Q: The target is peptide deformylase from Elusimicrobium minutum.

Target sequence: MAVRRIVKYGEDILRQKLKPVDFKTLEPQLDAILQDMHDTCMSFQGAGLSANQIGLTHRIAMIFIPEKTPKGEAQKFKRYVVINPVIVSKKGCVTDEEGCLSLPGLWVEIERAESIVVHCLNEKGLPVEIHAKGFLAKALQHEIDHLDGKIFIDHADPKLKPEIKKELKKLSKNWS

Starting binder sequence: MKKVSTREPVTPEEREEFEAKFDEYLNNDPSKELAQELLKKAKQFNSPIDYFLAKELLEELEQ

Here is the predicted structure of the unmutated complex.
């Protein structure tokens, strides 16, 4: 088990477009990578994490979707692991607030596609097609952006960008 | 215009306390006022999971 440092806004790796991995080359180290991503994301109460947010260059993201959980039981999650993901279809439009573990303290209204289709490999290296709506669709778009060197504020209304920059300067003084 | 939200940093202890209170609120007697308060606190504590849970609670109550 290892909780890794989360890379913060301004660090170069967040702007790197990650190349697809060769699964056979990756497979011997995959369990360790996924464990670090899992432990890190859960330790910071994240809904998702991309590998470059912990300083790795593998094109891998992980997403946790809360499931309905009976009262008195610990919150259960559906975990998605997406390797080499590509969004092949986008439909509709929805706006909601987003935050990011790499930009602690900042929440911005972001427009996303309402539903998407993603092609990827699962953690067994098998091709899968994910049809996503709602929170899963938003989380997938957010994490796949990270793998492309994009961050959620890139999608913000341009009128908000001066305020976002000001707030990031203020917030970053307190990032550990 | 409230399209950008910010918050002061919090200690790990404050975050742990919030999460315990958040679980308690979700399990007891939810209301629209409670869900809106939890949404605000989830942002304050930089917790995307708690944001989602509070948002789902709010949407269920509005049905």
């Amino acid at each position: 088990m290892a909780v890794r440092r989360i890379v913060k806004y301004g660090e170069d790796i967040l702007r790197q477009k990650l190349k697809p991995v060769d699964f056979k080359t990756l497979e011997p180290q995959l369990d360790a990578i996924l464990q670090d991503m899992h432990d890190t994301c859960m330790s910071f109460q994240g809904a998702g994490l991309s590998a470059n947010q912990i300083g790795l260059t593998h094109r891998i993201a992980m997403i946790f979707i809360p499931e309905k959980t009976p009262k008195g039981e610990a919150q259960k999650f559906k975990r998605y692991v997406v390797i080499n993901p590509v969004i092949v279809s986008k439909k509709g439009c929805v706006t909601d607030e987003e935050g990011c573990l790499s930009l602690p303290g900042l929440w911005v209204e972001i427009e996303r596609a309402e539903s998407i289709v993603v092609h990827c490999l699962n953690e067994k290296g098998l091709p899968v097609e994910i049809h996503a709506k709602g929170f899963l669709a938003k989380a997938l778009q957010h994490e796949i952006d990270h793998l492309d060197g994009k961050i959620f504020i890139d999608h913000a209304d341009p009128k908000l960008k001066p305020e976002i920059k000001k707030e990031l300067k203020k917030l970053s003084k307190n990032w550990s | 215009m409230k399209k950008v939200s910010t918050r002061e940093p919090v200690t790990p202890e404050e975050r742990e306390e919030f999460e315990a209170k958040f679980d308690e609120y979700l399990n007891n007697d939810p209301s629209k006022e409670l869900a809106q308060e939890l949404l605000k606190k989830a942002k304050q504590f930089n917790s995307p999971i708690d944001y989602f849970l509070a948002k789902e609670l709010l949407e269920e109550l509005e049905q």

A: Every structure and outcome here is a computational prediction, and none comes from an assay.

Q: Does P48->Q in the binder compromise predicted binding relative to the starting design?

A: No, it's an improvement, and this mutant becomes the baseline. The binder's P48 rests against the target's G46. Glutamine keeps that contact, reaches target W107, and hydrogen bonds to the backbone of target Q45, A47 and G99. Proline cannot donate hydrogen bonds, so the gain probably comes from satisfying exposed backbone groups in these target loops.

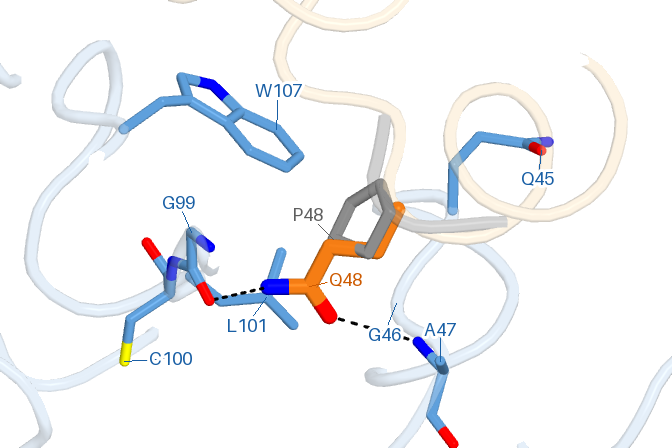
P48->Q near target Q45, G46, A47, G99 and W107, with the old side chain gray, the new one orange and target residues blue. Dashes in these pictures mark polar contacts in a single prediction; a bond that most other predictions lack is treated as absent in the text.

Q: Assess whether M1->Q with L53->I damages binding to the target.

A: It doesn't; predicted binding is stable, and the baseline stays. The binder's first residue loses its contact with target E109, while I53 leans on target P66 just as leucine does. The terminal contact seems dispensable, and a similarly sized aliphatic side chain appears adequate at 53.

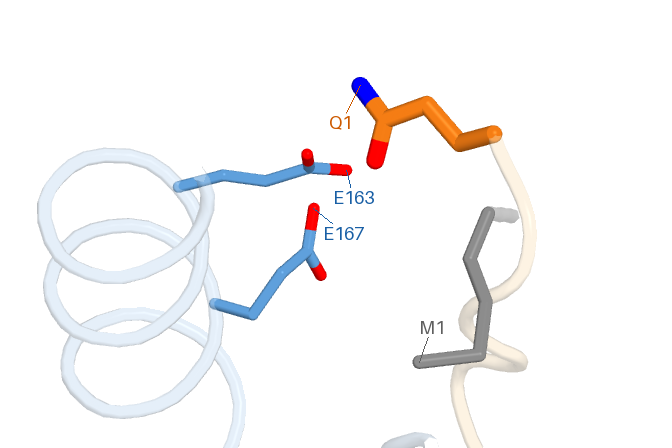
M1->Q with target E163 and E167, the old binder overlaid on the new pose.

Q: Can you tell me whether L26->I improves or worsens binding?

A: Neither; it looks neutral in the prediction and isn't kept. In this comparison, neither side chain at this site in the binder's first helix makes lasting contact with the target, which may explain the indifference.

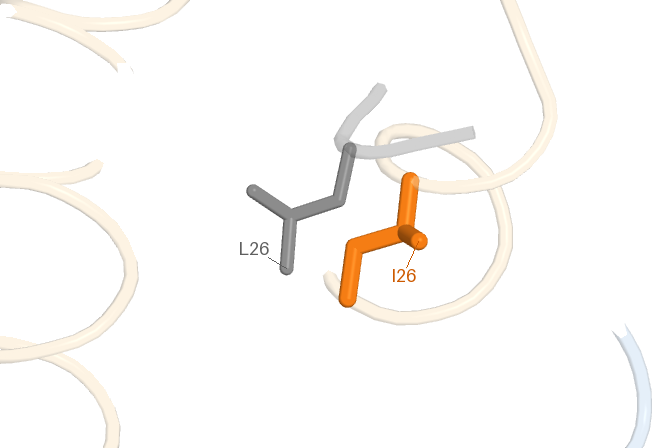
L26->I, with no target residue near enough to be drawn.

Q: Does R15->Q with E19->D compromise binding relative to the baseline?

A: No, it's a predicted improvement, and both substitutions carry forward. In the binder's first helix, position 15 gives up its contact with target Q45. Position 19, which only grazes Q45 as glutamate, forms a salt bridge with target K71 as aspartate. The binder also settles differently, with its K3 engaging target E109 and L160. With so much changing together, neither substitution can take the credit alone.

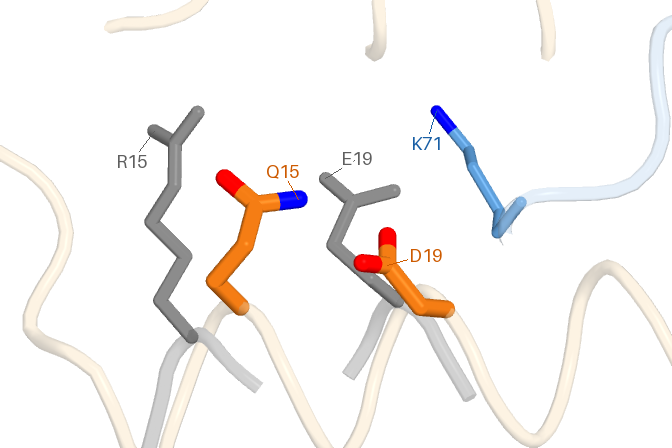
E19->D and R15->Q with target K71, the old binder overlaid on the new pose.

Q: Assess whether D19->W damages binding.

A: It doesn't; computed binding holds steady, and D19 stays. Tryptophan loses the salt bridge to target K71 and finds no lasting partner, while the binder's Q48 and I49 gain contact with target G46. The bridge therefore seems dispensable, a reason not to attribute the previous gain to it alone.

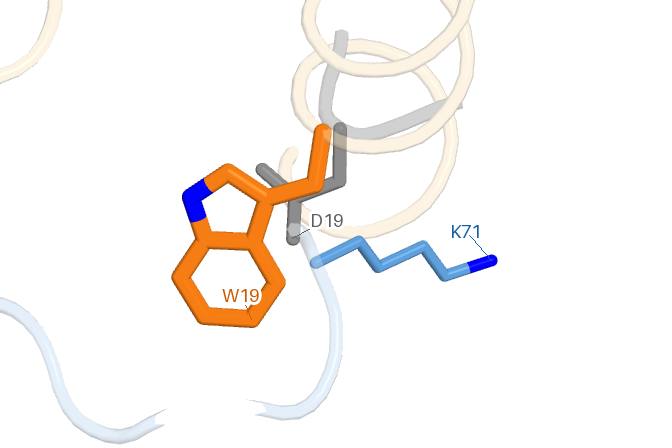
D19->W beside target K71.

Q: Can you tell me whether F52->K with K55->Y improves or worsens binding?

A: It greatly worsens predicted binding, so both are dropped. In the binder's third helix, K52 meets the same target residues as phenylalanine: I65, P66 and F135. Y55 trades a salt bridge with target D96 for a nonionic contact there and a hydrogen bond to target K138. Putting a charge on a hydrophobic patch could be costly, as could losing the bridge, but this mutant can't separate the two.

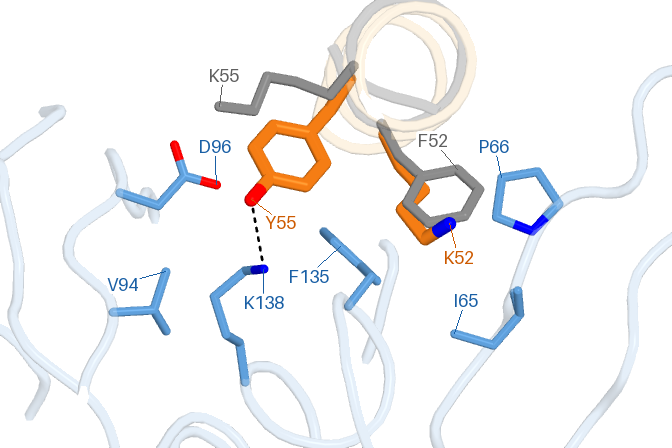
F52->K and K55->Y among target I65, P66, D96, F135 and K138.

Q: Does L53->Y compromise binding?

A: Yes, severely in the prediction, and leucine stays. Tyrosine keeps the contact with target P66 and adds hydrogen bonds to target Q75 and the backbone of E67. Elsewhere, though, the binder's V4 loses target V108 and I164, and its R7 loses a salt bridge with target E97. The larger ring may disturb the wider fit by more than its new bonds repay.

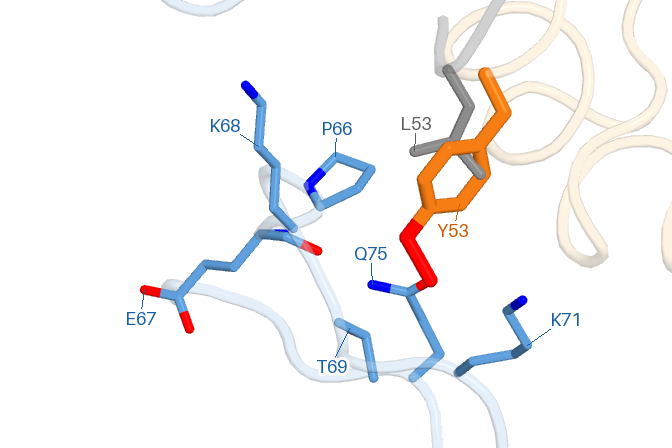
L53->Y near target P66, E67 and Q75.

Q: Assess whether F52->A damages binding.

A: It doesn't; predicted binding improves, and this is the new baseline. Alanine gives up target I65 but still touches P66 and F135. Nearby, the binder's Q48 gains contact with target G46, and its I49 with target Q45. A small nonpolar side chain plausibly lets the third helix seat more comfortably than a bulky one does.

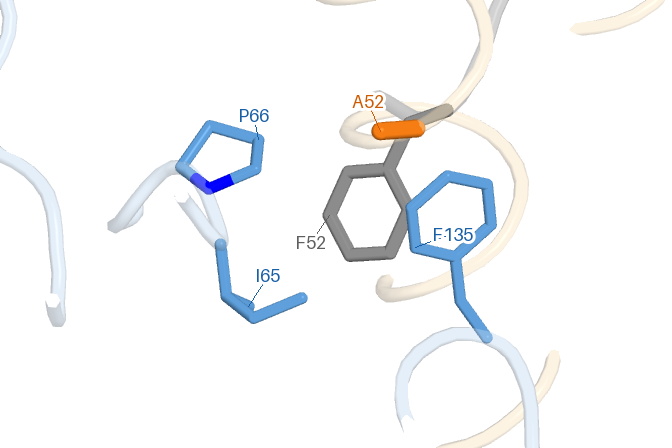
F52->A beside target I65, P66 and F135.

Q: Can you tell me whether E60->Q improves or worsens binding?

A: It worsens modelled binding and is set aside. The binder's E60 forms a salt bridge with target K68, whereas glutamine merely touches that lysine. The binder's D19 also loses its bridge to target K71. Since glutamine has nearly the same shape as glutamate, the negative charge is probably what suits this lysine-bearing loop.

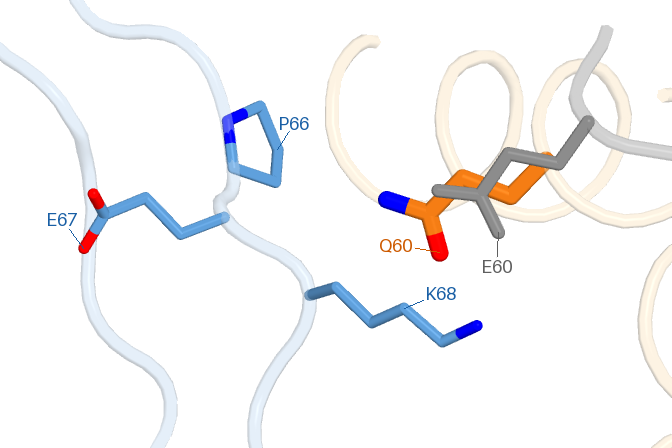
E60->Q near target P66, E67 and K68.

Q: Does K3->Y compromise binding?

A: Yes, predicted binding falls sharply, so lysine remains. The binder's K3 pairs backbone to backbone with target E109 and lies against E109 and L160. With tyrosine, the binder repositions, and the ring only brushes the target around G105 and W107. The neighboring binder residue V4 also loses target L160, E163 and I164. A flexible, positive side chain beside E109 may help hold this segment in place.

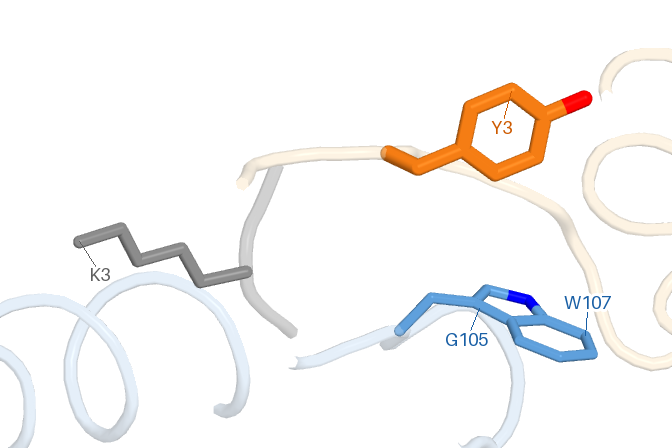
K3->Y with target G105 and W107, the old binder overlaid on the new pose.

Q: Assess whether Y51->F damages binding.

A: It doesn't; computed binding is about the same, and the baseline keeps tyrosine. Removing the hydroxyl costs a hydrogen bond to target D96, but the ring still lies against target W107 and F135 and also touches E97. That suggests the ring matters more than the hydroxyl.

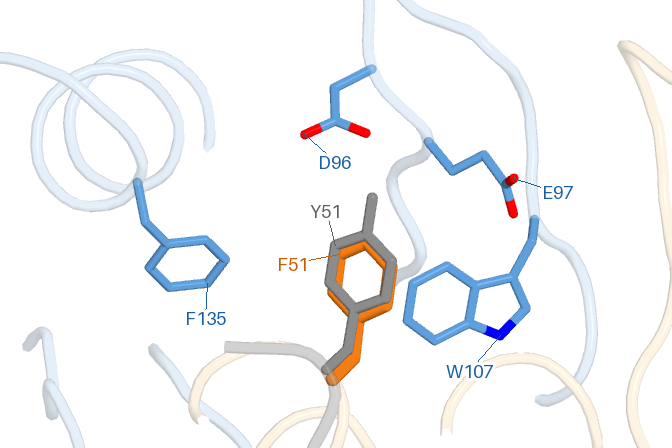
Y51->F among target D96, E97, W107 and F135.

Q: Can you tell me whether N46->T improves or worsens binding?

A: It worsens predicted binding and isn't adopted. N46, in the loop before the binder's third helix, hydrogen bonds to target W107. Threonine only skims target G105 and W107, and the binder's E59 loses its salt bridge with target K138. Although threonine is polar, it probably lacks the reach or geometry to replace the amide.

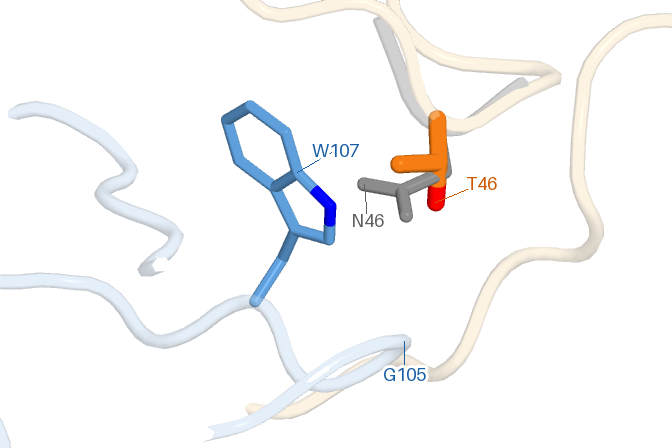
N46->T beside target G105 and W107.

Q: Does V4->Y compromise binding?

A: No, it matches the baseline in the prediction, and valine stays. V4, on the binder's short strand, sits against target L160, E163 and I164. Tyrosine loses L160, keeps the other two, adds target V108 and E167, and hydrogen bonds to E163. There seems to be room for a larger side chain with a substantial nonpolar surface, though no clear benefit.

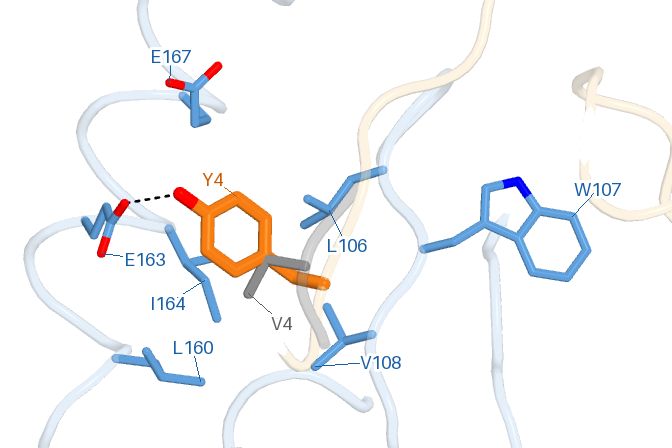
V4->Y among target V108, L160, E163, I164 and E167.

Q: Assess whether R7->L damages binding.

A: It does; predicted binding suffers badly, and arginine is retained. The binder's R7 forms a salt bridge with target E97, lies along target W107, and makes a backbone hydrogen bond with target G105. Leucine keeps contact only with G105. The binder's K43 picks up a bridge to E97, yet that doesn't rescue the mutant. Arginine's combination of charge and a long, flat surface against tryptophan is likely what is missed.

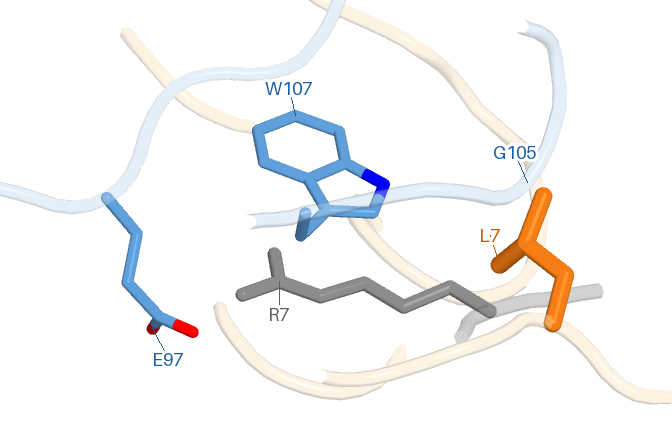
R7->L near target E97, G105 and W107.

Q: Can you tell me whether K43->M with D50->E improves or worsens binding?

A: Neither; the pair is predicted to be neutral and isn't carried forward. The binder's K43 touches target E97, which methionine hardly reaches. D50 has only a faint contact with target K71, and glutamate has no persistent one. Both positions appear secondary in this baseline, although opposing effects could be cancelling.

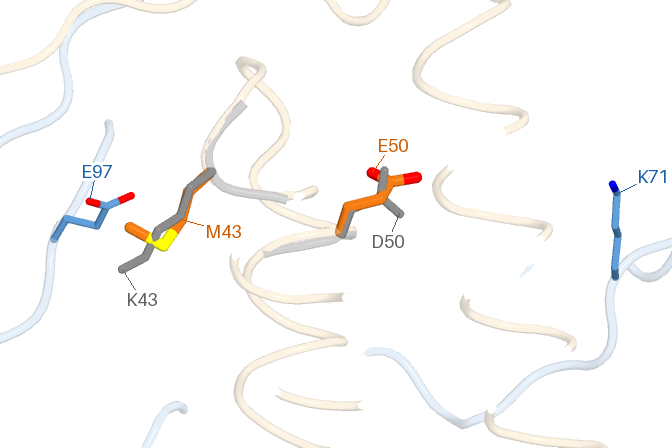
K43->M and D50->E with target K71 and E97.

Q: Does N46->L compromise binding?

A: Yes, heavily according to the prediction, so asparagine stays. Leucine is similar in size but can't make the side-chain hydrogen bond to target W107, and it only grazes target Q45, G105 and W107. As with threonine, the bridge from binder E59 to target K138 disappears. Together, these mutants suggest that the site needs a precisely placed polar group.

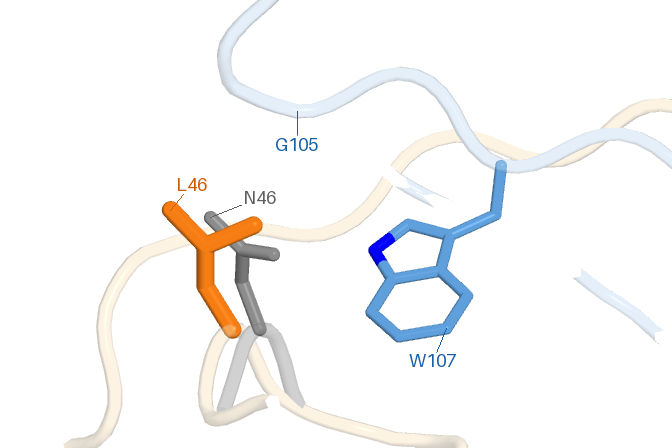
N46->L beside target G105 and W107.

Q: Assess whether V4->T damages binding.

A: It does; modelled binding drops steeply, and the substitution is discarded. Threonine has valine's shape with a hydroxyl in place of a methyl, yet it loses the hold on target L160, E163 and I164. The binder shifts, and its K3 comes away from target E109 and L160. Since tyrosine is tolerated here, the likely problem is too little nonpolar surface, with a polar group placed right where the strand meets the target.

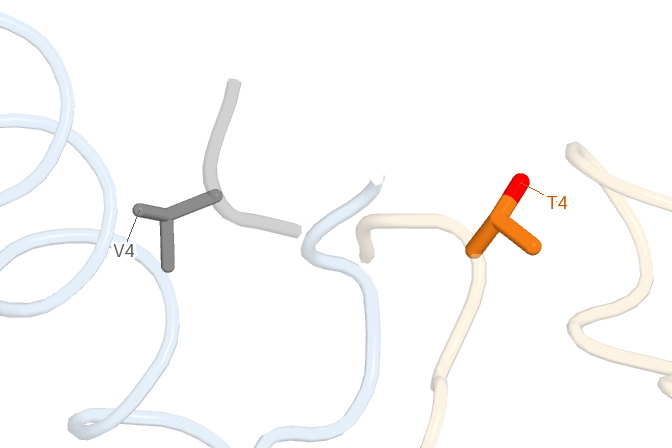
V4->T, with the old binder overlaid on the new pose and no target residue near enough to be drawn.

Q: Can you tell me whether Y51->L improves or worsens binding?

A: It makes predicted binding much worse and isn't kept. Leucine touches target E97 and W107 but loses F135 and the hydrogen bond to D96. The binder's E59 again loses its bridge to target K138. Phenylalanine does without the same hydrogen bond at no clear cost, so the loss probably reflects the need for an aromatic ring spanning W107 and F135.

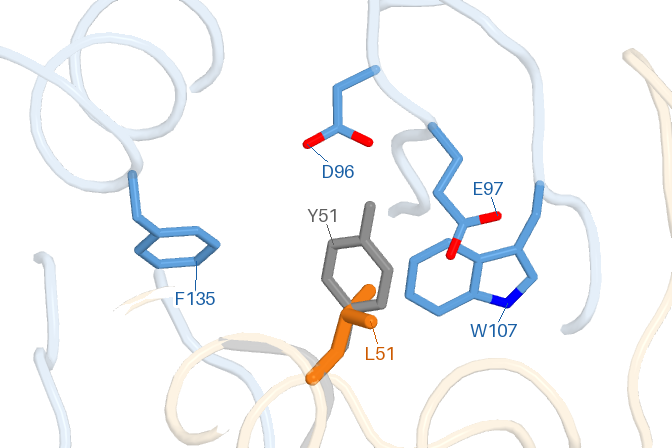
Y51->L among target D96, E97, W107 and F135.

Q: Does T6->V compromise binding?

A: No, predicted binding matches the baseline, which stays unchanged. Both side chains on the binder's strand rest against target E167 and L171. The hydroxyl seems to matter little here, in contrast to the same exchange in reverse at binder position 4.

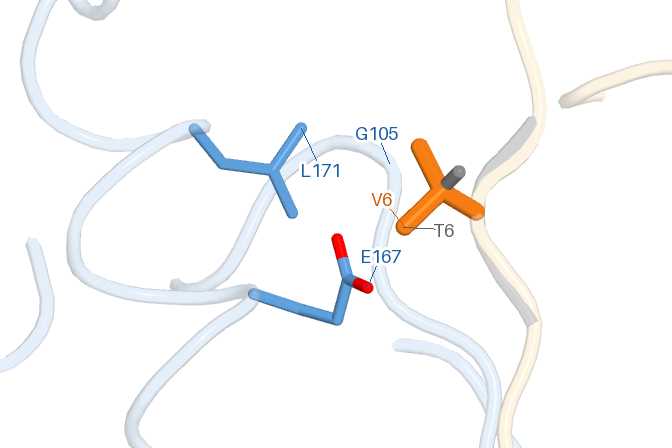
T6->V near target G105, E167 and L171.

Q: Which design is best overall?

A: The baseline carrying P48->Q, R15->Q, E19->D and F52->A. It is predicted to bind far better than the starting design, and its interface is modelled with confidence.

Final binder sequence: MKKVSTREPVTPEEQEEFDAKFDEYLNNDPSKELAQELLKKAKQFNSQIDYALAKELLEELEQ

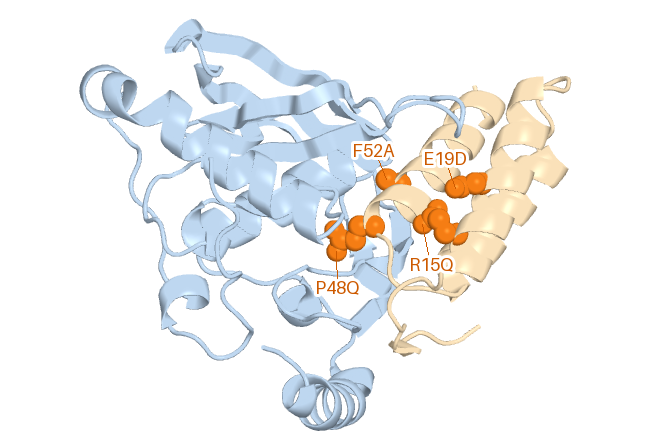
The whole final complex, with the target pale blue, the binder pale orange and the side chains that differ from the start as orange spheres.

Q: What does this target want from a binder?

A: The predictions favor a short binder strand whose backbone pairs with the target around G105, W107 and E109. Along that segment, they favor lysine at 3, valine or tyrosine at 4 against target E163 and I164, and arginine at 7 to meet target E97 and W107. Position 6 accepts threonine or valine.

In and just before the binder's third helix, they favor asparagine at 46 to hydrogen bond with target W107, glutamine at 48 to reach the target's loop backbone, and an aromatic ring at 51 against target W107 and F135. Beside target P66, alanine suits 52 and a modest aliphatic side chain suits 53. Glutamate at 60 complements target K68, while the salt bridge from binder position 19 looks optional.

The changes to avoid, by these predictions, are tyrosine at binder position 3 or 53, threonine at 4, leucine at 7 or 51, threonine or leucine at 46, loss of the charge at 60, and lysine at 52 combined with tyrosine at 55. Extra hydrogen bonds are not expected to help if the wider fit suffers.